Interviewer: The target is a HEPN domain-containing protein from Methanosarcina, possibly just one domain of it.

Target sequence: MNGVPFSNKGPETNFDKQWAFEIAYFTQHIGTDLRNLGDLLDERDYVESRFLVSEMKQRAEYEKTVQPDFRTSHGLVKARKLFNSFLDECVNFAELLRITTIQEETGCEEVLDKPEQIRNSIERLNLLKEMLTDELCFHGWYY

Starting minibinder, 65 residues: RRRFLRNYLEEFIRFASNYVKNGFEDLIRDFLEQQGKSATSDEDKEFVRIMRAIADSLIEEARRR

The two are predicted to dock like this:
Amino acid sequence: MNGVPFSNKGPETNFDKQWAFEIAYFTQHIGTDLRNLGDLLDERDYVESRFLVSEMKQRAEYEKTVQPDFRTSHGLVKARKLFNSFLDECVNFAELLRITTIQEETGCEEVLDKPEQIRNSIERLNLLKEMLTDELCFHGWYY
Amino acid sequence: RRRFLRNYLEEFIRFASNYVKNGFEDLIRDFLEQQGKSATSDEDKEFVRIMRAIADSLIEEARRR
Repeated sequence: MNGVPFSNKGPETNFDKQWAFEIAYFTQHIGTDLRNLGDLLDERDYVESRFLVSEMKQRAEYEKTVQPDFRTSHGLVKARKLFNSFLDECVNFAELLRITTIQEETGCEEVLDKPEQIRNSIERLNLLKEMLTDELCFHGWYY
Repeated sequence: RRRFLRNYLEEFIRFASNYVKNGFEDLIRDFLEQQGKSATSDEDKEFVRIMRAIADSLIEEARRR
């Protein structure tokens, strides 16, 4: 009769809460990065803009490699998927921004729809942040 | 990048205040402990010290009620 592996109590709720806290902080921090980036772009400070998005990319890439592999809470499966999508979009945005600022500085005459691509990437980041926040709030992990 | 420090601190205050109000101050303390251990530059270490001071203030304020 022994062998019901999920009947044991454990500290997995604390682990889930710690993870939820960390990803919520990360996504809010990216939101602040985007606001600061807007100021830098308005000033045409492309060197500092590229530095900021390079750090954003590095943090997102690192975060992708250190995500815990856990099955202890089905309530966080969707949040995990949303966060991974958010991280992927951070990397995509950083690359688009870096390339666009280089083209702007050098006067590249290429036919570009990059302002629209950048706008769309920001919209996806904001949407993913909102969906992630809503998912965490639904499960009581975000306040 | 000191020009943006205020923005990041304001974000942290808003974020941490919500968790303290809901009784999850231990999550904040654990997070800041880990940030302190991973901070390598003097600037990062100073930022962590400021965040710790803010968190302590928020927690003390919440305990008065």

Where does the binder sit?

Designer: On a mostly helical face, where the target's aromatic Phe21 and Tyr25 lie among polar and charged residues, beside a loop ending in Tyr143. All structures and outcomes here are computed from models of the interface, not measured.

Interviewer: We begin with that binder as the working design. Its Arg1, in the opening loop, forms a salt bridge with target Glu48, and Tyr19, in helix 1, touches target Phe21, Tyr142 and Tyr143. Do Arg1→Ile and Tyr19→His improve binding?

Designer: No, predicted binding is far worse, with no reliable placement. Losing the charge, shrinking the ring or both could be responsible.

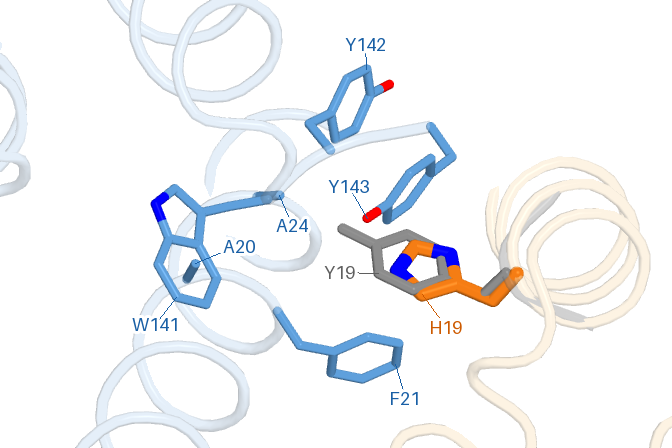
Tyr19→His, overlaid on the earlier pose near target Phe21 and Tyr143, with the old side chain gray, the new orange and the target blue. Throughout, dashed lines are the polar contacts of just the one model drawn; a bond that most other predictions lack is treated as absent in the text.

Interviewer: Tell me whether Tyr19→Trp, at that same aromatic patch, affects binding alongside Ser38→Ala, at a helix 2 position without steady contact.

Designer: It seems to: modelled binding weakens. Tryptophan keeps target Phe21 and Tyr143 but loses Tyr142, although binder Phe24 gains target Trp141. The bigger ring may fit less well, but its effect isn't isolated.

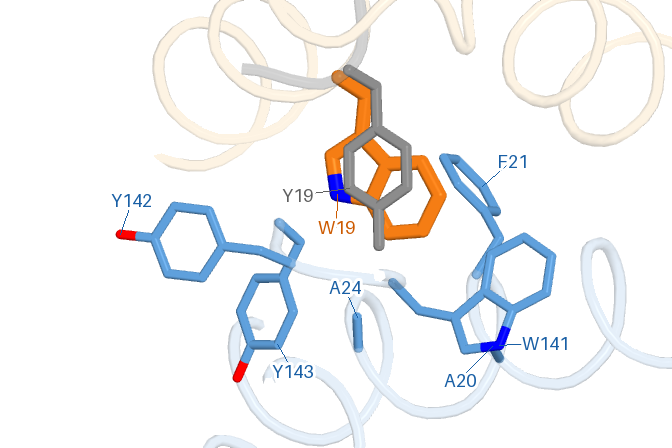
Tyr19→Trp beside target Phe21, Tyr142 and Tyr143.

Interviewer: Tyr8, in helix 1, lies against target His29, Thr32 and Asp33, and hydrogen-bonds to Asp33 and Asn36. Does Tyr8→Arg weaken the interaction?

Designer: Yes, severely in the prediction, which cannot place this candidate confidently. Flexible arginine probably cannot reproduce the flat ring and its well-positioned hydroxyl.

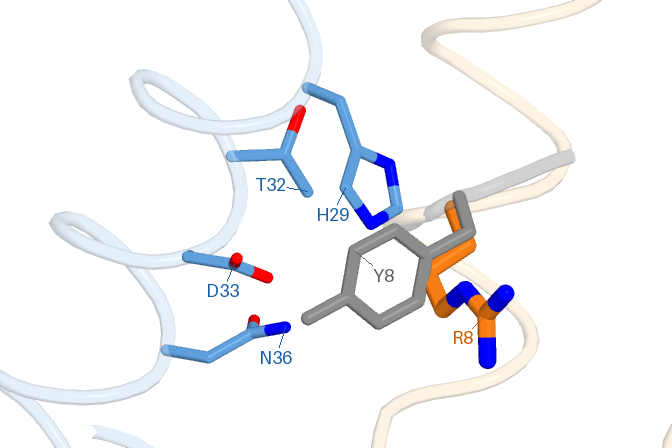
Tyr8→Arg beside target His29, Thr32, Asp33 and Asn36.

Interviewer: Phe15, also in helix 1, contacts target Phe21, Ala24, Tyr25 and Gln28. Does Phe15→Leu leave binding unchanged?

Designer: No, predicted binding goes up, and this becomes the working design. Leucine keeps all but Gln28, while binder Phe12 and Met51 gain target Tyr25. Binder Glu11 loses target His29 and Thr32, but binder Arg14 no longer sits near the like charge of target Arg35. A smaller hydrophobic residue may let the helices settle better.

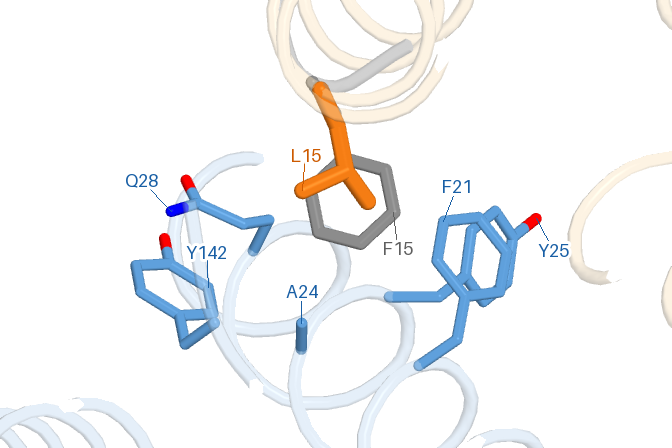
Phe15→Leu among target Phe21, Ala24, Tyr25 and Gln28.

Interviewer: In helix 2, Phe24 touches target Lys17 and Tyr143, and Leu27 touches target Lys17 and Gln18. Do Phe24→Leu and Leu27→Val make it bind better?

Designer: Yes, computed binding improves, and both are kept. Leu24 retains only Lys17, while Val27 holds Lys17 and trades Gln18 for target Phe21. Less bulk may bring this helix closer to that ring.

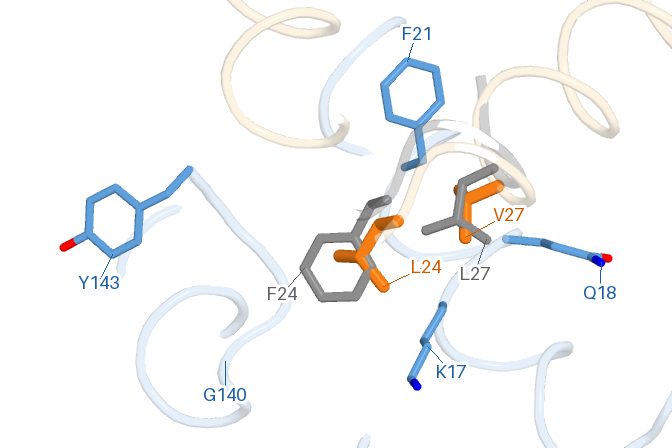
Phe24→Leu and Leu27→Val near target Lys17, Gln18 and Phe21.

Interviewer: Binder Ser38 now grazes target Tyr62, and Phe47, in helix 3, grazes target Tyr25. Tell me whether Ser38→Asn with Phe47→Tyr affects binding.

Designer: It doesn't appear to in the model, so neither is adopted. Asn38 rests on Tyr62 and hydrogen-bonds to it, Tyr47 brushes target Tyr25 and His29, and binder Val27 gains target Gln18. The hydrogen bond may merely repay the cost of displacing water.

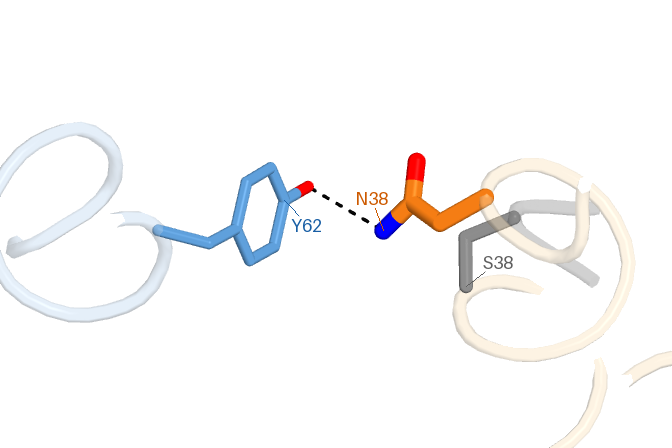
Ser38→Asn beside target Tyr62.

Interviewer: Ile28 and Phe31, in helix 2, both meet target Phe21, and Phe31 also meets target Tyr25. Do Ile28→Leu and Phe31→Leu weaken the interaction?

Designer: Yes, the predicted interaction is much weaker. Yet the leucines keep those partners, and Leu31 adds target Glu22, so the contacts don't explain the drop.

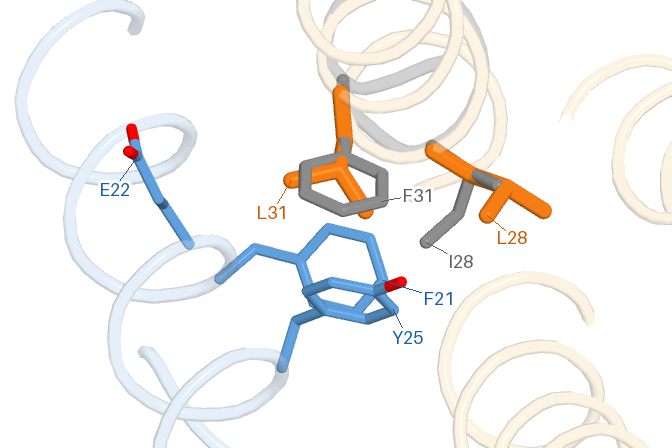
Ile28→Leu and Phe31→Leu near target Phe21, Glu22 and Tyr25.

Interviewer: Binder Leu24 leans on target Lys17. Does Leu24→Gln leave binding unchanged?

Designer: Yes, essentially unchanged as modelled, and leucine stays. Glutamine touches target Lys17 and Tyr143 and hydrogen-bonds to the lysine. Lysine's greasy stem and charged tip may accommodate either kind of neighbor.

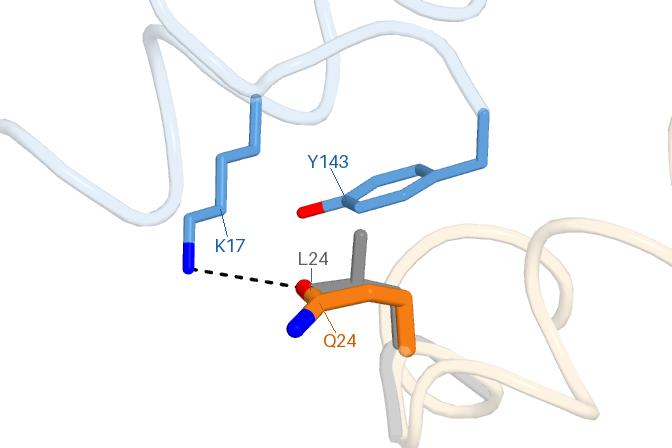
Leu24→Gln beside target Lys17 and Tyr143.

Interviewer: Binder Tyr8 still hydrogen-bonds to target Asp33 and Asn36, and Leu15 sits among target Phe21, Ala24, Tyr25 and, in this comparison, Gln28. Do Tyr8→Gln and Leu15→Met improve binding?

Designer: No, binding is predicted to be far worse, and the placement becomes uncertain. Given the arginine result, I suspect the missing tyrosine, though methionine may contribute.

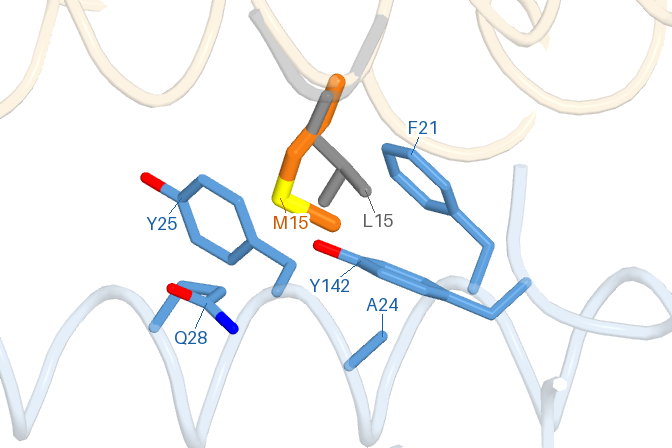
Leu15→Met near target Phe21, Ala24 and Tyr25.

Interviewer: Arg3, in the opening loop, pairs with target Glu43, while binder Phe31 lies against target Phe21 and Tyr25. Tell me whether Arg3→Ile with Phe31→Leu affects binding.

Designer: It seems to: computed binding falls steeply, leaving no dependable pose. A salt bridge and an aromatic ring go together, and either could matter.

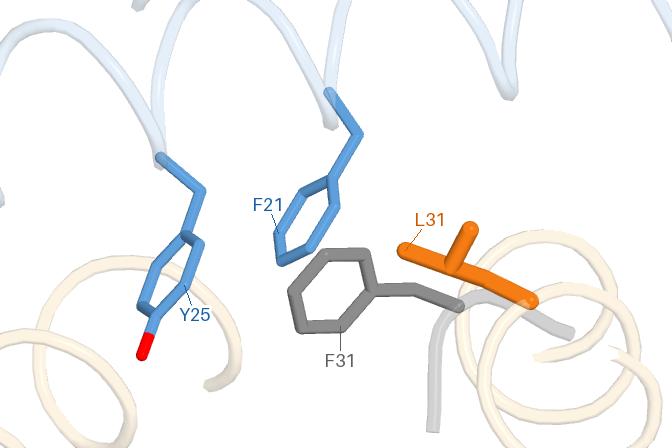
Phe31→Leu beside target Phe21 and Tyr25.

Interviewer: Phe4, in the same loop, covers target Asn36 and Leu40, and binder Val27 touches target Lys17 and Phe21. Do Phe4→Leu and Val27→Ile weaken the interaction?

Designer: Yes, greatly, by prediction. Ile27 adds target Gln18, but Leu4 loses Leu40, binder Tyr8 loses its bond to Asn36, and binder Leu24 leaves Lys17. Shorter reach in the loop or extra bulk in the helix may shift the binder.

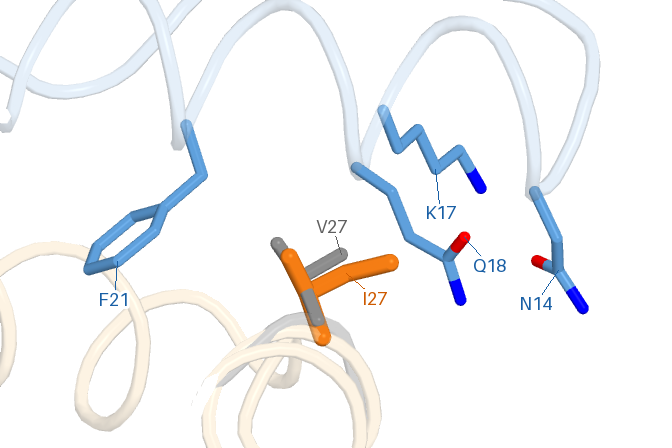
Val27→Ile near target Lys17, Gln18 and Phe21.

Interviewer: Gln34 and Lys37, in helix 2, make no lasting target contact. Do Gln34→Arg and Lys37→Ala leave binding unchanged?

Designer: No, modelled binding goes up, and both join the working design. Arg34 forms a salt bridge with target Glu22, while Ala37 stays clear. Binder Val27 gains target Gln18, and binder Phe31 gains Glu22. The charge pair is a plausible reason, though neither replacement appears alone.

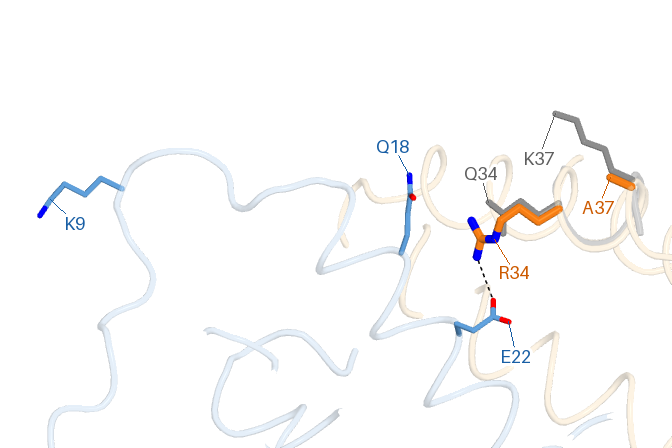
Gln34→Arg and Lys37→Ala with target Lys9, Gln18 and Glu22.

Interviewer: Binder Tyr19 now touches target Phe21 and hydrogen-bonds to the backbone of target Trp141. Met51, in helix 3, touches target Tyr25. Do Tyr19→Trp and Met51→Gln make it bind better?

Designer: No, predicted binding stays about the same, so neither is kept. Trp19 contacts target Ala20, Phe21 and Tyr143 without the backbone bond. Gln51 hydrogen-bonds to Tyr25, and binder Asp30 to target Gln18. These gains may offset a cost of tryptophan, which would fit its earlier showing.

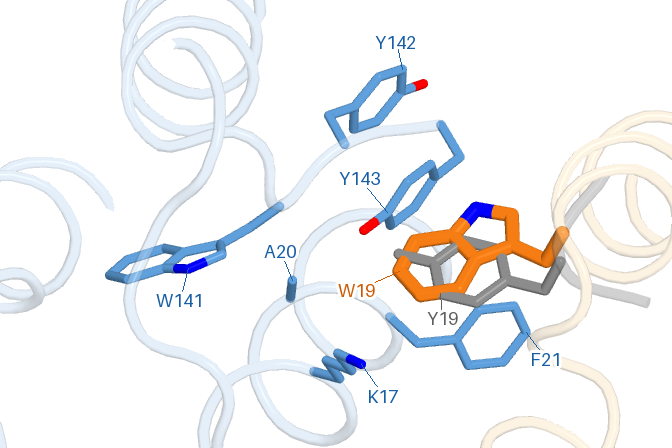
Tyr19→Trp near target Ala20, Phe21, Trp141 and Tyr143.

Interviewer: Binder Tyr19 keeps its partners, then, and Phe31 meets target Phe21, Glu22 and Tyr25. Tell me whether Tyr19→Gly with Phe31→Tyr affects binding.

Designer: It seems to: expected binding weakens sharply. Tyr31 keeps the same neighbors, but Gly19 has no stable contact, and binder Val27 loses target Lys17. Glycine removes the ring and may loosen the helix, though the added hydroxyl could also hurt.

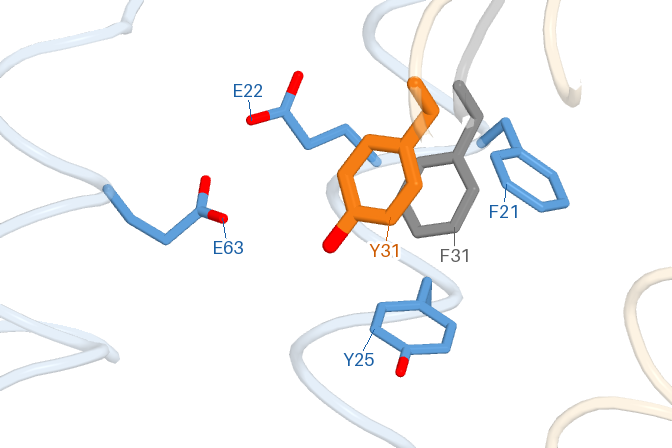
Phe31→Tyr beside target Phe21, Glu22 and Tyr25.

Interviewer: Do Phe4→Lys, at the contact with target Asn36 and Leu40, and Phe31→Met, at target Phe21, Glu22 and Tyr25, weaken the interaction?

Designer: Yes, it is computed to be far weaker, with no trustworthy docking position. Flexible chains probably substitute poorly for one or both rings.

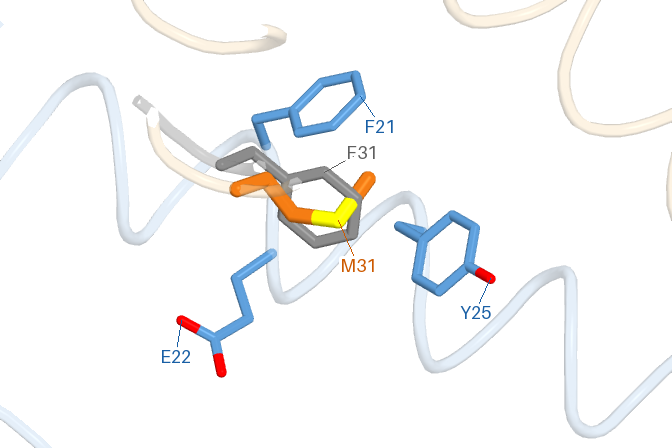
Phe31→Met beside target Phe21, Glu22 and Tyr25.

Interviewer: Asn18, in helix 1, touches target Tyr143 and hydrogen-bonds to its backbone, while binder Arg34 pairs with target Glu22. Do Asn18→Phe and Arg34→Leu leave binding unchanged?

Designer: No, predicted binding goes far down. Phe18 touches Tyr143 without the bond, Leu34 only skims target Gln18, and binder Phe31 loses Glu22. Hydrophobic bulk apparently cannot make up for the lost polar links.

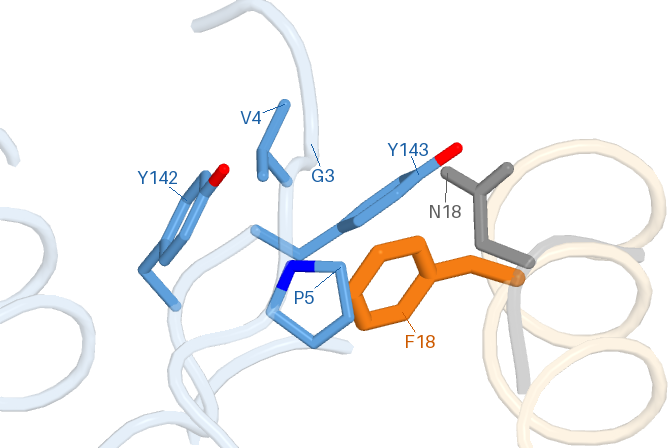
Asn18→Phe near target Pro5, Tyr142 and Tyr143.

Interviewer: Binder Ile28 rests against target Phe21, and binder Met51 against target Tyr25. Do Ile28→Tyr and Met51→Ile improve binding?

Designer: No, the candidate binds far worse in the model. Tyr28 still meets Phe21, but Ile51 loses steady contact. Tyrosine may crowd its site, and branched isoleucine may lack methionine's reach.

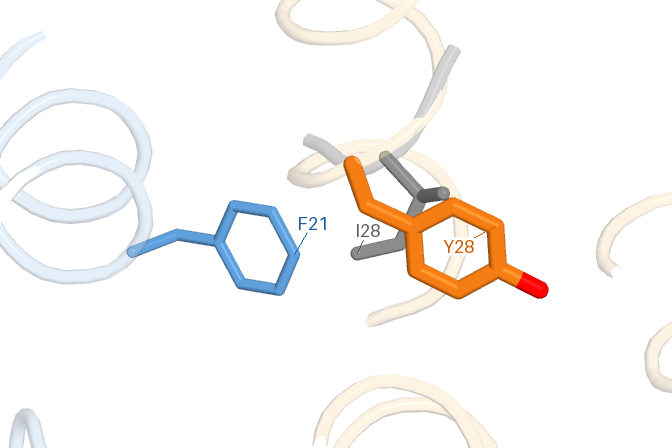
Ile28→Tyr beside target Phe21.

Interviewer: Which design comes out best?

Designer: The one carrying Phe15→Leu, Phe24→Leu, Leu27→Val, Gln34→Arg and Lys37→Ala. Its predicted binding is far better than the starting design's, with a confidently modelled interface.

Final sequence: RRRFLRNYLEEFIRLASNYVKNGLEDVIRDFLERQGASATSDEDKEFVRIMRAIADSLIEEARRR

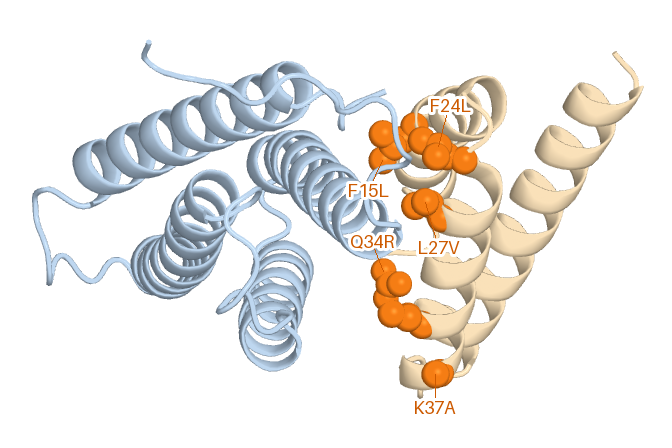
The final complex, with the target pale blue, the binder pale orange and the replaced side chains as orange spheres.

Interviewer: What does this target want from a binder?

Designer: The predictions favor closely fitted hydrophobic cover over target Phe21 and Tyr25. On the binder, that means leucine over phenylalanine at 15, tyrosine at 19, and Ile28 and Phe31, supported by Phe12 and Met51. The smaller Leu24 and Val27 are favored as a pair, and position 24 also accepts glutamine.

Around that core, they favor binder Tyr8 bonding to target Asp33 and Asn36, binder Phe4 against target Leu40, and binder Asn18 at the backbone of target Tyr143. Arginines at binder positions 1, 3 and 34 complement target Glu48, Glu43 and Glu22.

They argue against replacing binder Tyr8, stripping the rings from positions 4, 19 or 31, reshaping position 28, or trading polar links for hydrophobic bulk. Most of those warnings come from paired replacements, so each position's share remains uncertain.